Side-chain changes in a minibinder for an archaeal cytidylate kinase

Target, cytidylate kinase from Archaea: MIITIGGLPGTGTTTMSKLIAEKYNLKHVCAGFIFRDMAKEKNMTLQEFSKYAEEHPEIDKEIDKKQVELAKKGNIVLEGRLAAWMLKNNNINPTLSIWLRAPPMVRCERISERENEDINTALTKMINRENSEKKRYKEIYNIDIDDLSIYDIVIDSSTWNINGVFNIICEAIDNLENK

Starting binder, 64 residues: MKIETEIYKSKNGKYYLEERTDLDTKKKVYILMSKDGNLKVEVSNGSEELKEFAFKTYKKFEEQ

Backbone model:
Amino acid sequence: MIITIGGLPGTGTTTMSKLIAEKYNLKHVCAGFIFRDMAKEKNMTLQEFSKYAEEHPEIDKEIDKKQVELAKKGNIVLEGRLAAWMLKNNNINPTLSIWLRAPPMVRCERISERENEDINTALTKMINRENSEKKRYKEIYNIDIDDLSIYDIVIDSSTWNINGVFNIICEAIDNLENK
Amino acid sequence: MKIETEIYKSKNGKYYLEERTDLDTKKKVYILMSKDGNLKVEVSNGSEELKEFAFKTYKKFEEQ
């Protein structure tokens, strides 16, 4: 079983990936952890490393390679904005590909609460980071992360209900397993 | 592109299920939506399992 879960920051992808991995006894692999581990190895903040990565396209390819290698082993929840794209580009068909979406203000509120910062500051940072990352993905891979056509299921929630979204995803997985 | 849409409205008046068919490719998309606009679930796969999921989820929400 290979499941991908993607979404922009503030959509709850990490929490959801953990819950699904725990319920179905899958290995949770987070593209964000791979990126953060690389930033730590270079003694950079996440913001510094994001800017560094814009100038160093080999970083994204190394993350891709690690994601693909782990997905080939199966029994995985692969979390990341590019997770489903990386599998598609490497001819790996996931059992289920999921994108979580929420309105920008909902995402911003979650980020501002988590970071303990002013909502206007959080909004500015969120937009800047998202634009930088979108630019990087388009330039390096010719991937438009706003193209959701590769996903089996897209869940858009204006009010974050972690249990409700979790139950929807579990229904999808259970329905695929009842073969 | 020609799209045929079938709409199911829940008995509780809170949810819709749309079945959209691309008449050229025969591909189907299922869209479960809340009337209040707070939830949208799009299922973009032609597999029988994901079709069954879409209808089971809709029936479950119809009962709420």
């Amino acid at each position: 079983m290979i499941i991908t879960i993607g979404g922009l920051p503030g959509t709850g992808t990490t929490t959801m990936s953990k819950l699904i991995a725990e319920k179905y006894n899958l290995k949770h692999v987070c593209a964000g952890f791979i990126f953060r581990d690389m930033a730590k190895e270079k003694n950079m903040t996440l913001q510094e490393f994001s800017k560094y990565a814009e100038e160093h396209p080999e970083i994204d390819k190394e993350i891709d390679k690690k994601q693909v290698e782990l997905a080939k082993k199966g029994n995985i929840v692969l979390e990341g904005r590019l997770a489903a794209w990386m599998l598609k580009n490497n001819n790996i068909n996931p059992t289920l590909s999921i994108w979580l979406r929420a309105p920008p203000m909902v995402r911003c509120e979650r980020i501002s609460e988590r970071e303990n910062e002013d909502i206007n500051t959080a909004l500015t940072k969120m937009i800047n980071r998202e634009n930088s990352e979108k630019k990087r993905y388009k330039e390096i891979y010719n991937i438009d992360i706003d193209d959701l056509s590769i996903y089996d299921i897209v869940i858009d929630s204006s009010t974050w209900n972690i249990n409700g979204v979790f139950n929807i995803i579990c229904e999808a997985i259970d329905n695929l397993e009842n073969k | 592109m020609k799209i045929e849409t079938e709409i199911y409205k829940s008995k509780n008046g809170k949810y819709y299920l749309e079945e959209r068919t691309d008449l050229d490719t025969k591909k189907k998309v299922y869209i479960l939506m809340s009337k209040d606009g707070n939830l949208k679930v799009e299922v973009s796969n032609g597999s029988e399992e994901l079709k069954e999921f879409a209808f089971k989820t809709y029936k479950k929400f119809e009962e709420q």

The site comprised a target strand running from Ile153 to Asp156, the loops flanking it, and a helix carrying Ile168, Glu171, Ala172, Asn175 and Leu176. The binder's fourth strand paired with the target strand through backbone hydrogen bonds, while its helix lay against the target helix. All structures and binding outcomes here were computed, not measured. Each step was compared with the parent sequence, the best design up to that point.

Step 1 put glutamate in place of the binder's Leu50 and arginine in place of Glu52, and was computed to be strongly unfavorable. No reliable complex emerged. Leu50 had rested against the target's Asp152 and Leu176, whereas Glu52 only grazed Asn175. An acid probably suited neither the greasy leucine nor the like-charged aspartate, though the swaps were not tested separately.

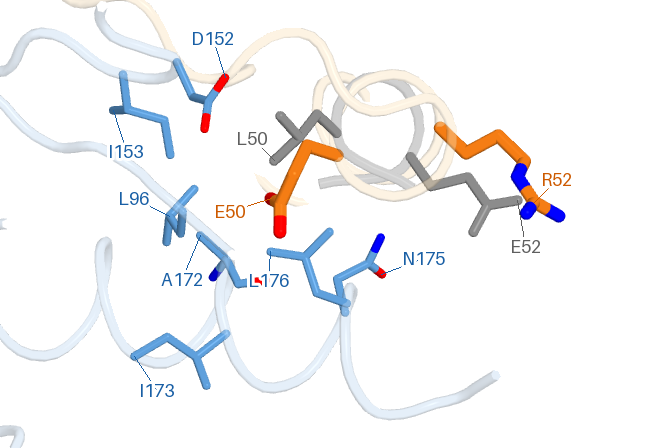
Glu50 and Arg52, overlaid on the parent's pose near the target's Asp152, Asn175 and Leu176, with old side chains gray, new ones orange and target residues blue. These views use one predicted model apiece and draw its polar contacts as dashes; the text follows the consensus of the predictions, so the two can differ.

With histidine in place of Lys60, step 2 was predicted to bind more weakly. The lysine had formed a salt bridge with the target's Glu171. Histidine, shorter and mostly uncharged, made no lasting contact, so losing that charge pair was the likely cost.

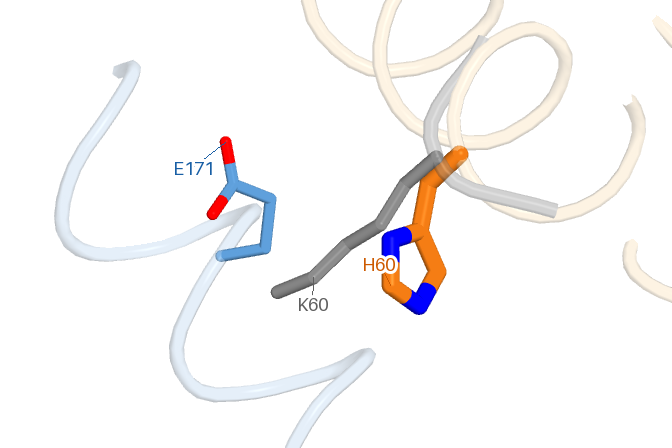
Histidine in place of Lys60, beside the target's Glu171.

Step 3, phenylalanine in place of Leu39, was predicted to be damaging. This loop leucine had leaned on the target's Ile168, but the ring merely brushed Asp156. Although the binder's Asn45 gained contact with Asp152, that apparently did not make up for the lost hydrophobic packing.

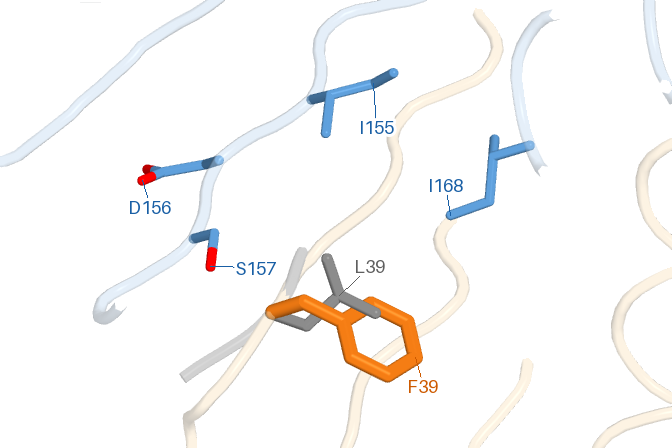
Phenylalanine in place of Leu39, with the target's Asp156 and Ile168.

Asparagine in place of Gly37 and alanine in place of Leu50 made step 4, which was computed to be very unfavorable. The binder could not be placed with confidence. Gly37 had scarcely met the target's Ser158. Alanine was probably too small to fill the leucine's space by Asp152 and Leu176, although removing a loop glycine could also have strained the backbone.

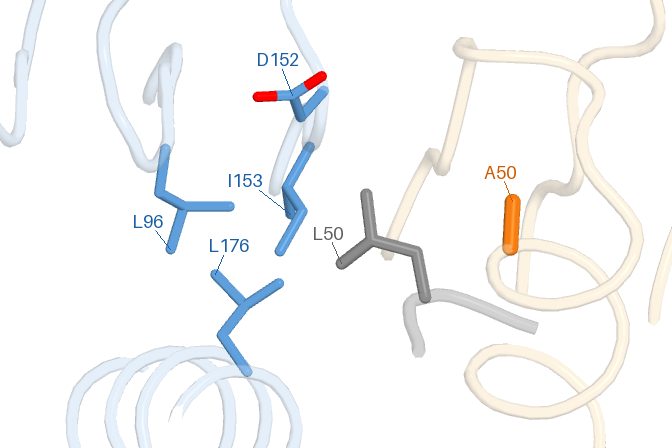
Alanine in place of Leu50, among the target's Leu96, Asp152, Ile153 and Leu176.

Step 5 combined methionine in place of Val43 with arginine in place of Lys56 and was predicted to bind much more weakly. Val43 had lightly touched the target's Asp152 and Ile153, and Lys56 had hydrogen-bonded to Asn175. Both replacements were bulkier and may have crowded the interface, but without a dependable model the cause stayed open.

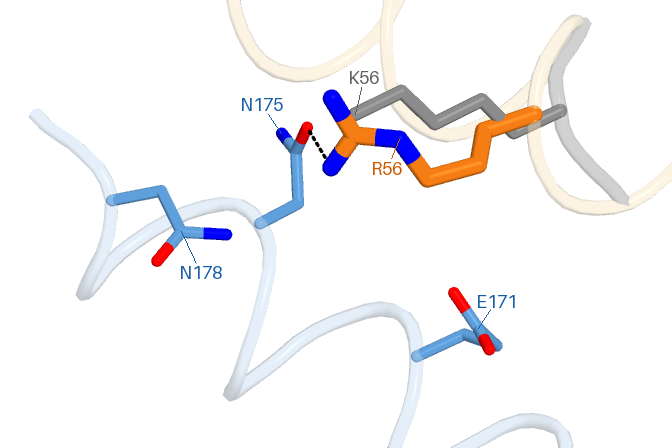
Arginine in place of Lys56, near the target's Glu171 and Asn175.

Step 6 put threonine in place of Glu42 and leucine in place of Phe61, and was computed to be favorable. Thr42 kept the backbone hydrogen bond to the target's Val154, while Leu61 gave up the phenylalanine's packing on Ile168. Elsewhere, the binder's Lys40 no longer sat near the like-charged Arg101, and its Glu49 traded a hydrogen bond to Asn175 for packing. Reduced repulsion and threonine's preference for strands may have helped, but neither swap could be credited alone. Both entered the parent sequence.

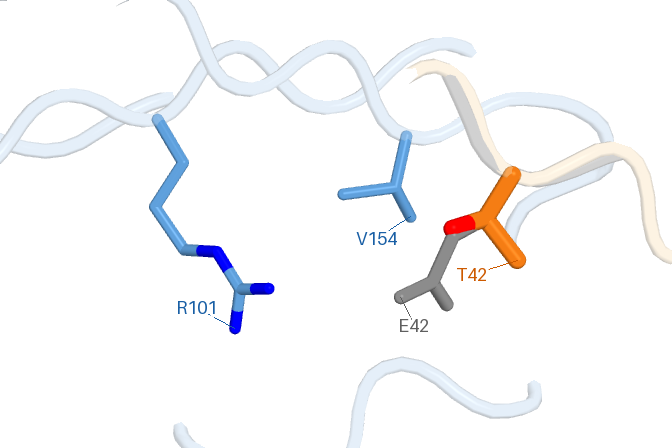
Threonine in place of Glu42, with the target's Arg101 and Val154.

Lysine in place of Asn45, in step 7, was predicted to be damaging. The asparagine had both hydrogen-bonded to the target's Asp152 and lain against it, whereas lysine hardly reached it. A short polar group in the right position evidently served better than an opposite charge on a long, flexible chain.

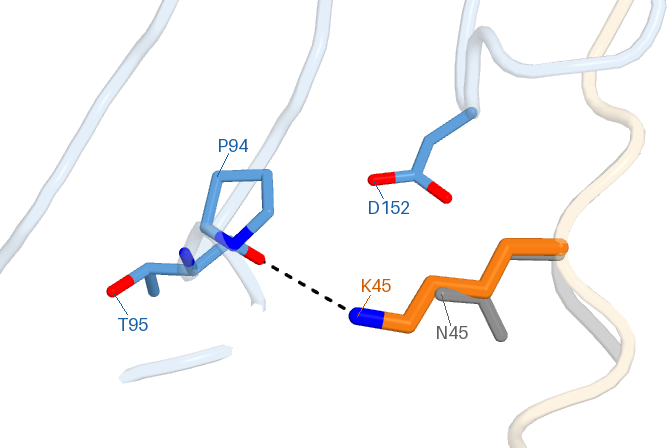
Lysine in place of Asn45, near the target's Pro94, Thr95 and Asp152.

In step 8, glutamine in place of Asn38 and tyrosine in place of Leu39 were computed to be highly unfavorable. No trustworthy binding arrangement was found. Asn38 had hydrogen-bonded to the target's Ser158, and Leu39 had contacted Ile168. As in step 3, an aromatic ring may have fitted poorly at position 39, and the longer amide could have added to the damage.

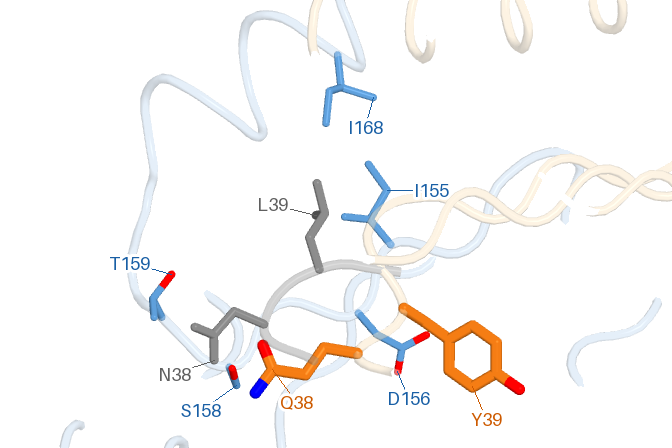
Gln38 and Tyr39, overlaid on the parent's pose near the target's Ser158, Thr159 and Ile168.

Step 9, with histidine in place of Ser44 and phenylalanine in place of Leu50, was predicted to bind more tightly. His44 kept the backbone bond to the target's Asp152 and added packing against Ser149 and Tyr151. Phe50 retained the leucine's contacts with Leu96, Asp152 and Leu176 and also reached Ile153. The binder's Glu49 regained its bond to Asn175, and its Glu52 formed a salt bridge with Lys179. Fuller filling of the hydrophobic patch would fit the earlier losses with glutamate and alanine at position 50, though each of those swaps also had a partner. His44 and Phe50 were carried forward.

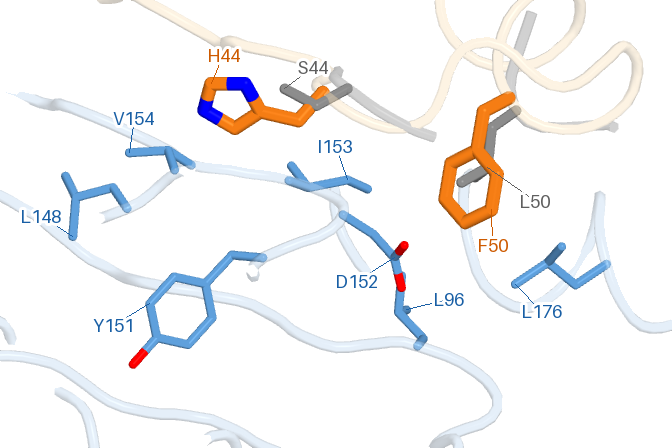
Phenylalanine in place of Leu50 and histidine in place of Ser44, with the target's Leu96, Tyr151, Asp152, Ile153 and Leu176.

Leucine in place of Lys40 and isoleucine in place of Val41 were predicted to be tolerated in step 10, with no clear change. Leu40 kept the backbone bond to the target's Asp156 and picked up Thr159 and Trp160, while Ile41 exchanged Ile155 for Trp160 and stayed on Ile168. However, the binder's Asn38 left Ser158 and its Leu39 left Ile168. Gains and losses seemed to cancel, and the parent sequence stayed.

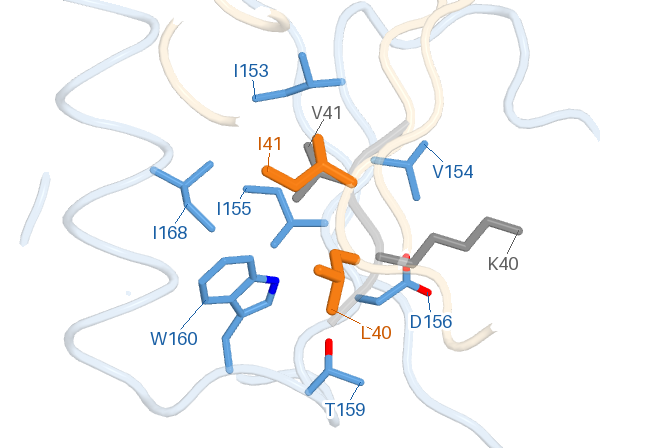
Leucine in place of Lys40 and isoleucine in place of Val41, near the target's Ile155, Asp156, Trp160 and Ile168.

Step 11 put methionine in place of Glu52 and histidine in place of Phe53, and was predicted to be severely damaging. The modelled complex became unreliable. Phe53 had sat in the middle of the interface against the target's Ile153, Ile168, Glu171, Ala172 and Asn175, where a smaller, polar ring was probably a poor substitute. Methionine also could not maintain the salt bridge from Glu52 to Lys179.

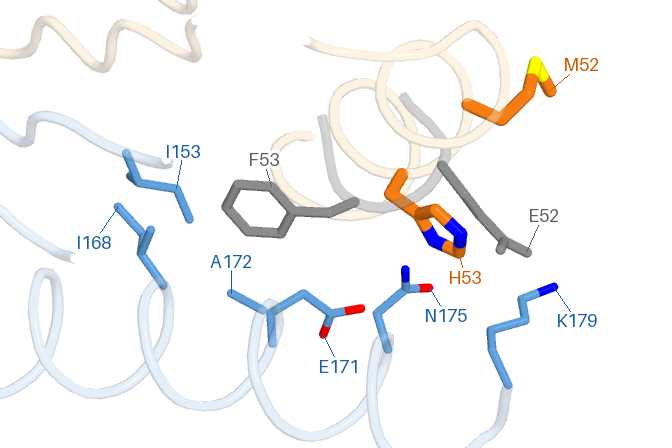
His53 and Met52, overlaid on the parent's pose near the target's Ile153, Ile168, Ala172 and Lys179.

For step 12, arginine in place of Lys40 and methionine in place of Glu49 were computed to be roughly neutral. Arg40 preserved the backbone bond to the target's Asp156. Met49, like the glutamate, bonded to Asn175 through its backbone and lay along Leu176 and Lys179. These contacts apparently depended little on the ends of the side chains. Neither swap was kept.

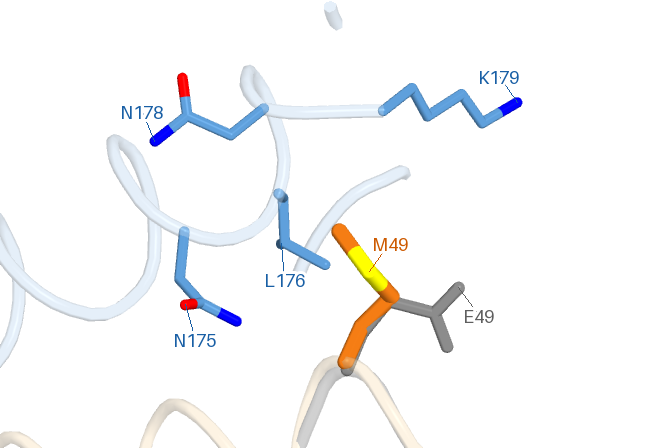
Methionine in place of Glu49, beside the target's Asn175, Leu176 and Lys179.

With tryptophan in place of Phe53 and tyrosine in place of Lys60, step 13 was predicted to bind far more weakly. Trp53 touched the same target residues as the phenylalanine, but Tyr60 lost the salt bridge to Glu171 and only skimmed Asn167. The binder's Glu49 and Glu52 also parted from Lys179. Losing the lysine probably hurt, as in step 2, and the larger ring may have displaced the helix.

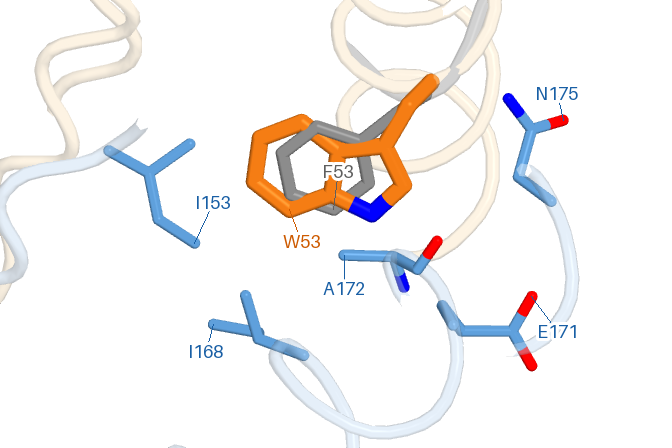
Tryptophan in place of Phe53, among the target's Ile153, Ile168, Glu171, Ala172 and Asn175.

Step 14, isoleucine in place of Thr57, was predicted to be advantageous. Threonine had made only glancing contact with the target's Ile168 and Glu171, and isoleucine settled against both. Exchanging a hydroxyl for more hydrocarbon plausibly filled a gap between the helices. The binder's Lys40 also gained hydrogen bonds to Thr159 and Trp160 and packed on the latter, while its Asn38 and Leu39 released Ser158 and Ile168. Ile57 joined the parent sequence.

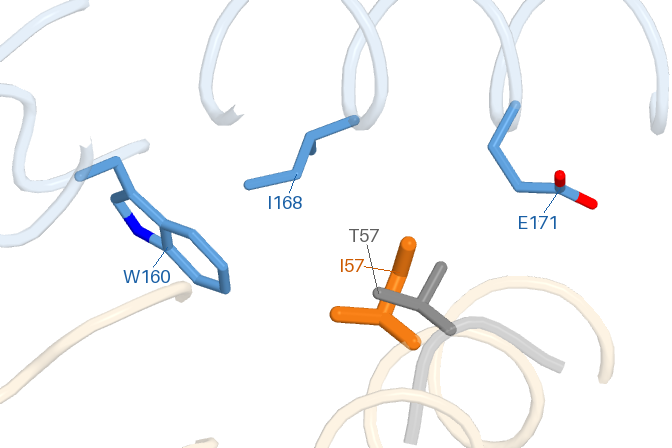
Isoleucine in place of Thr57, with the target's Trp160, Ile168 and Glu171.

Glutamine in place of Lys40 and tryptophan in place of Phe53, in step 15, were computed to be strongly unfavorable. Gln40 held only the backbone bond to the target's Asp156, losing Thr159 and Trp160. The binder's Val41 and Leu61 also left Trp160, while its Asn38 returned to Ser158. Trp53 kept the old contacts and added Asn175. Its presence in a second large loss suggested that it was too bulky, although it was never tried alone.

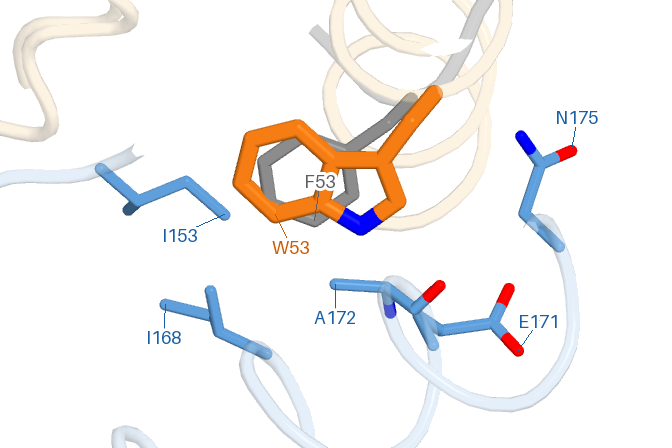
Tryptophan in place of Phe53, facing the target's Ile153, Ile168, Ala172 and Asn175.

Step 16 put proline in place of Leu39 and was predicted to bind more weakly. By then the leucine only brushed the target's Arg101, Asp156 and Thr159. Proline gained a backbone hydrogen bond to Arg101, but the binder's Lys40 lost its bonds to the Thr159 backbone and Trp160, and its Lys56 lost Asn175. The rigid ring may have reshaped the loop leading into the strand.

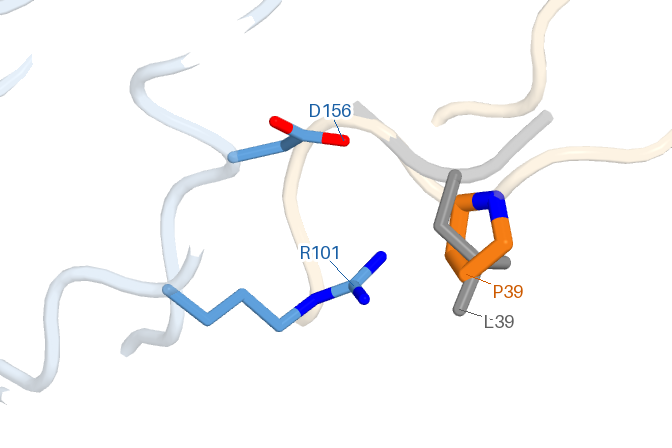
Proline in place of Leu39, near the target's Arg101 and Asp156.

Asparagine in place of His44 was predicted to be tolerated in step 17, leaving binding about the same. Both residues hydrogen-bonded to the backbone of the target's Leu148 and Asp152. Asparagine gave up packing on Ser149 but added a bond to the Tyr151 backbone, so either polar side chain seemed to suit this loop. His44 remained.

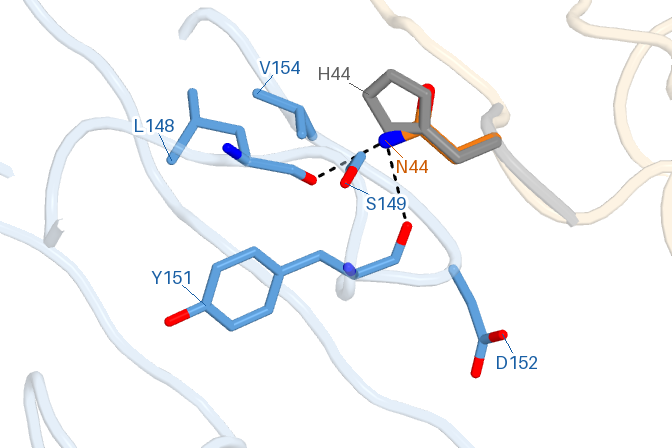
Asparagine in place of His44, with the target's Leu148, Ser149, Tyr151 and Asp152.

Step 18, methionine in place of Glu52 and glutamate in place of Lys56, was predicted to be very damaging. Position 52 made only slight contact with the target's Asn175 either way. Lys56 had formed a salt bridge with Glu171 and a hydrogen bond with Asn175, whereas Glu56 put a negative charge beside Glu171. The binder's Lys40 also lost Trp160 as its Asn38 and Leu39 resumed their earlier contacts. Charge repulsion was the likeliest cause, though it was not isolated.

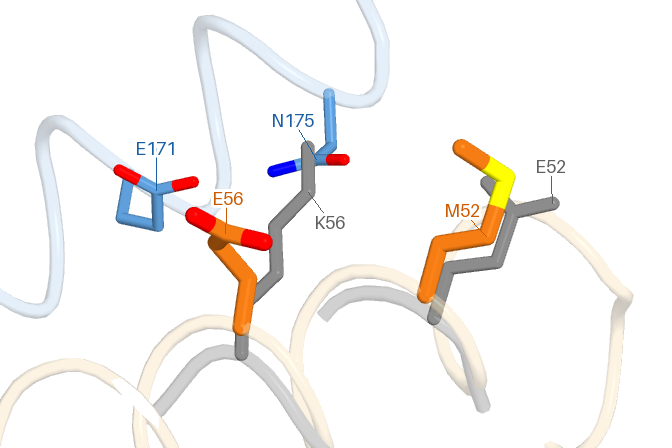
Glutamate in place of Lys56 and methionine in place of Glu52, near the target's Glu171 and Asn175.

The best design came from step 14 and carried Thr42, His44, Phe50, Ile57 and Leu61. It had a confidently modelled interface and was predicted to bind much more tightly than the starting binder.

Final binder: MKIETEIYKSKNGKYYLEERTDLDTKKKVYILMSKDGNLKVTVHNGSEEFKEFAFKIYKKLEEQ

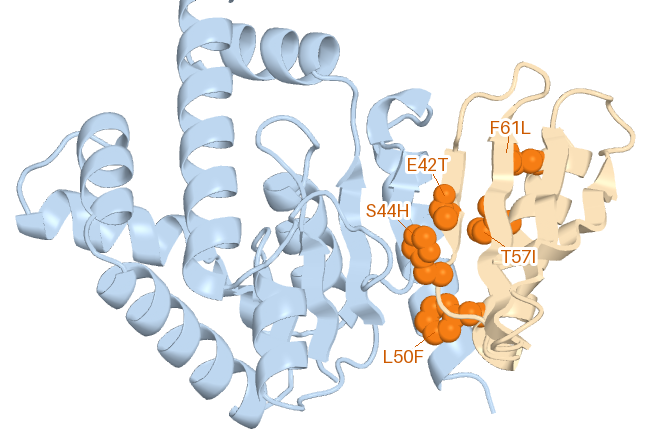
The final complex, with the target pale blue, the binder pale orange and side chains that differ from the start as orange spheres.

Overall, the predictions favored a binder that paired its backbone with the target's Asp152, Val154 and Asp156 and covered the adjoining hydrophobic surface. On the binder helix, that meant phenylalanine at 50 against the target's Leu96, Ile153 and Leu176, phenylalanine at 53 against Ile153, Ile168 and Ala172, and isoleucine at 57 against Ile168. Around these, they favored lysines at 56 and 60 facing the target's Glu171, asparagine at 45 for Asp152, and histidine or asparagine at 44 for the Leu148 loop. The binder's Lys40, Val41 and Leu61 gathered around the target's Trp160, although positions 40, 41 and 49 accepted some alternatives.

The predictions argued against an aromatic residue or proline at 39, lysine at 45, and removing the positive charge at 60. On the less certain evidence of paired swaps, they also disfavored a small or acidic residue at 50, histidine or tryptophan at 53, and glutamate or even arginine at 56.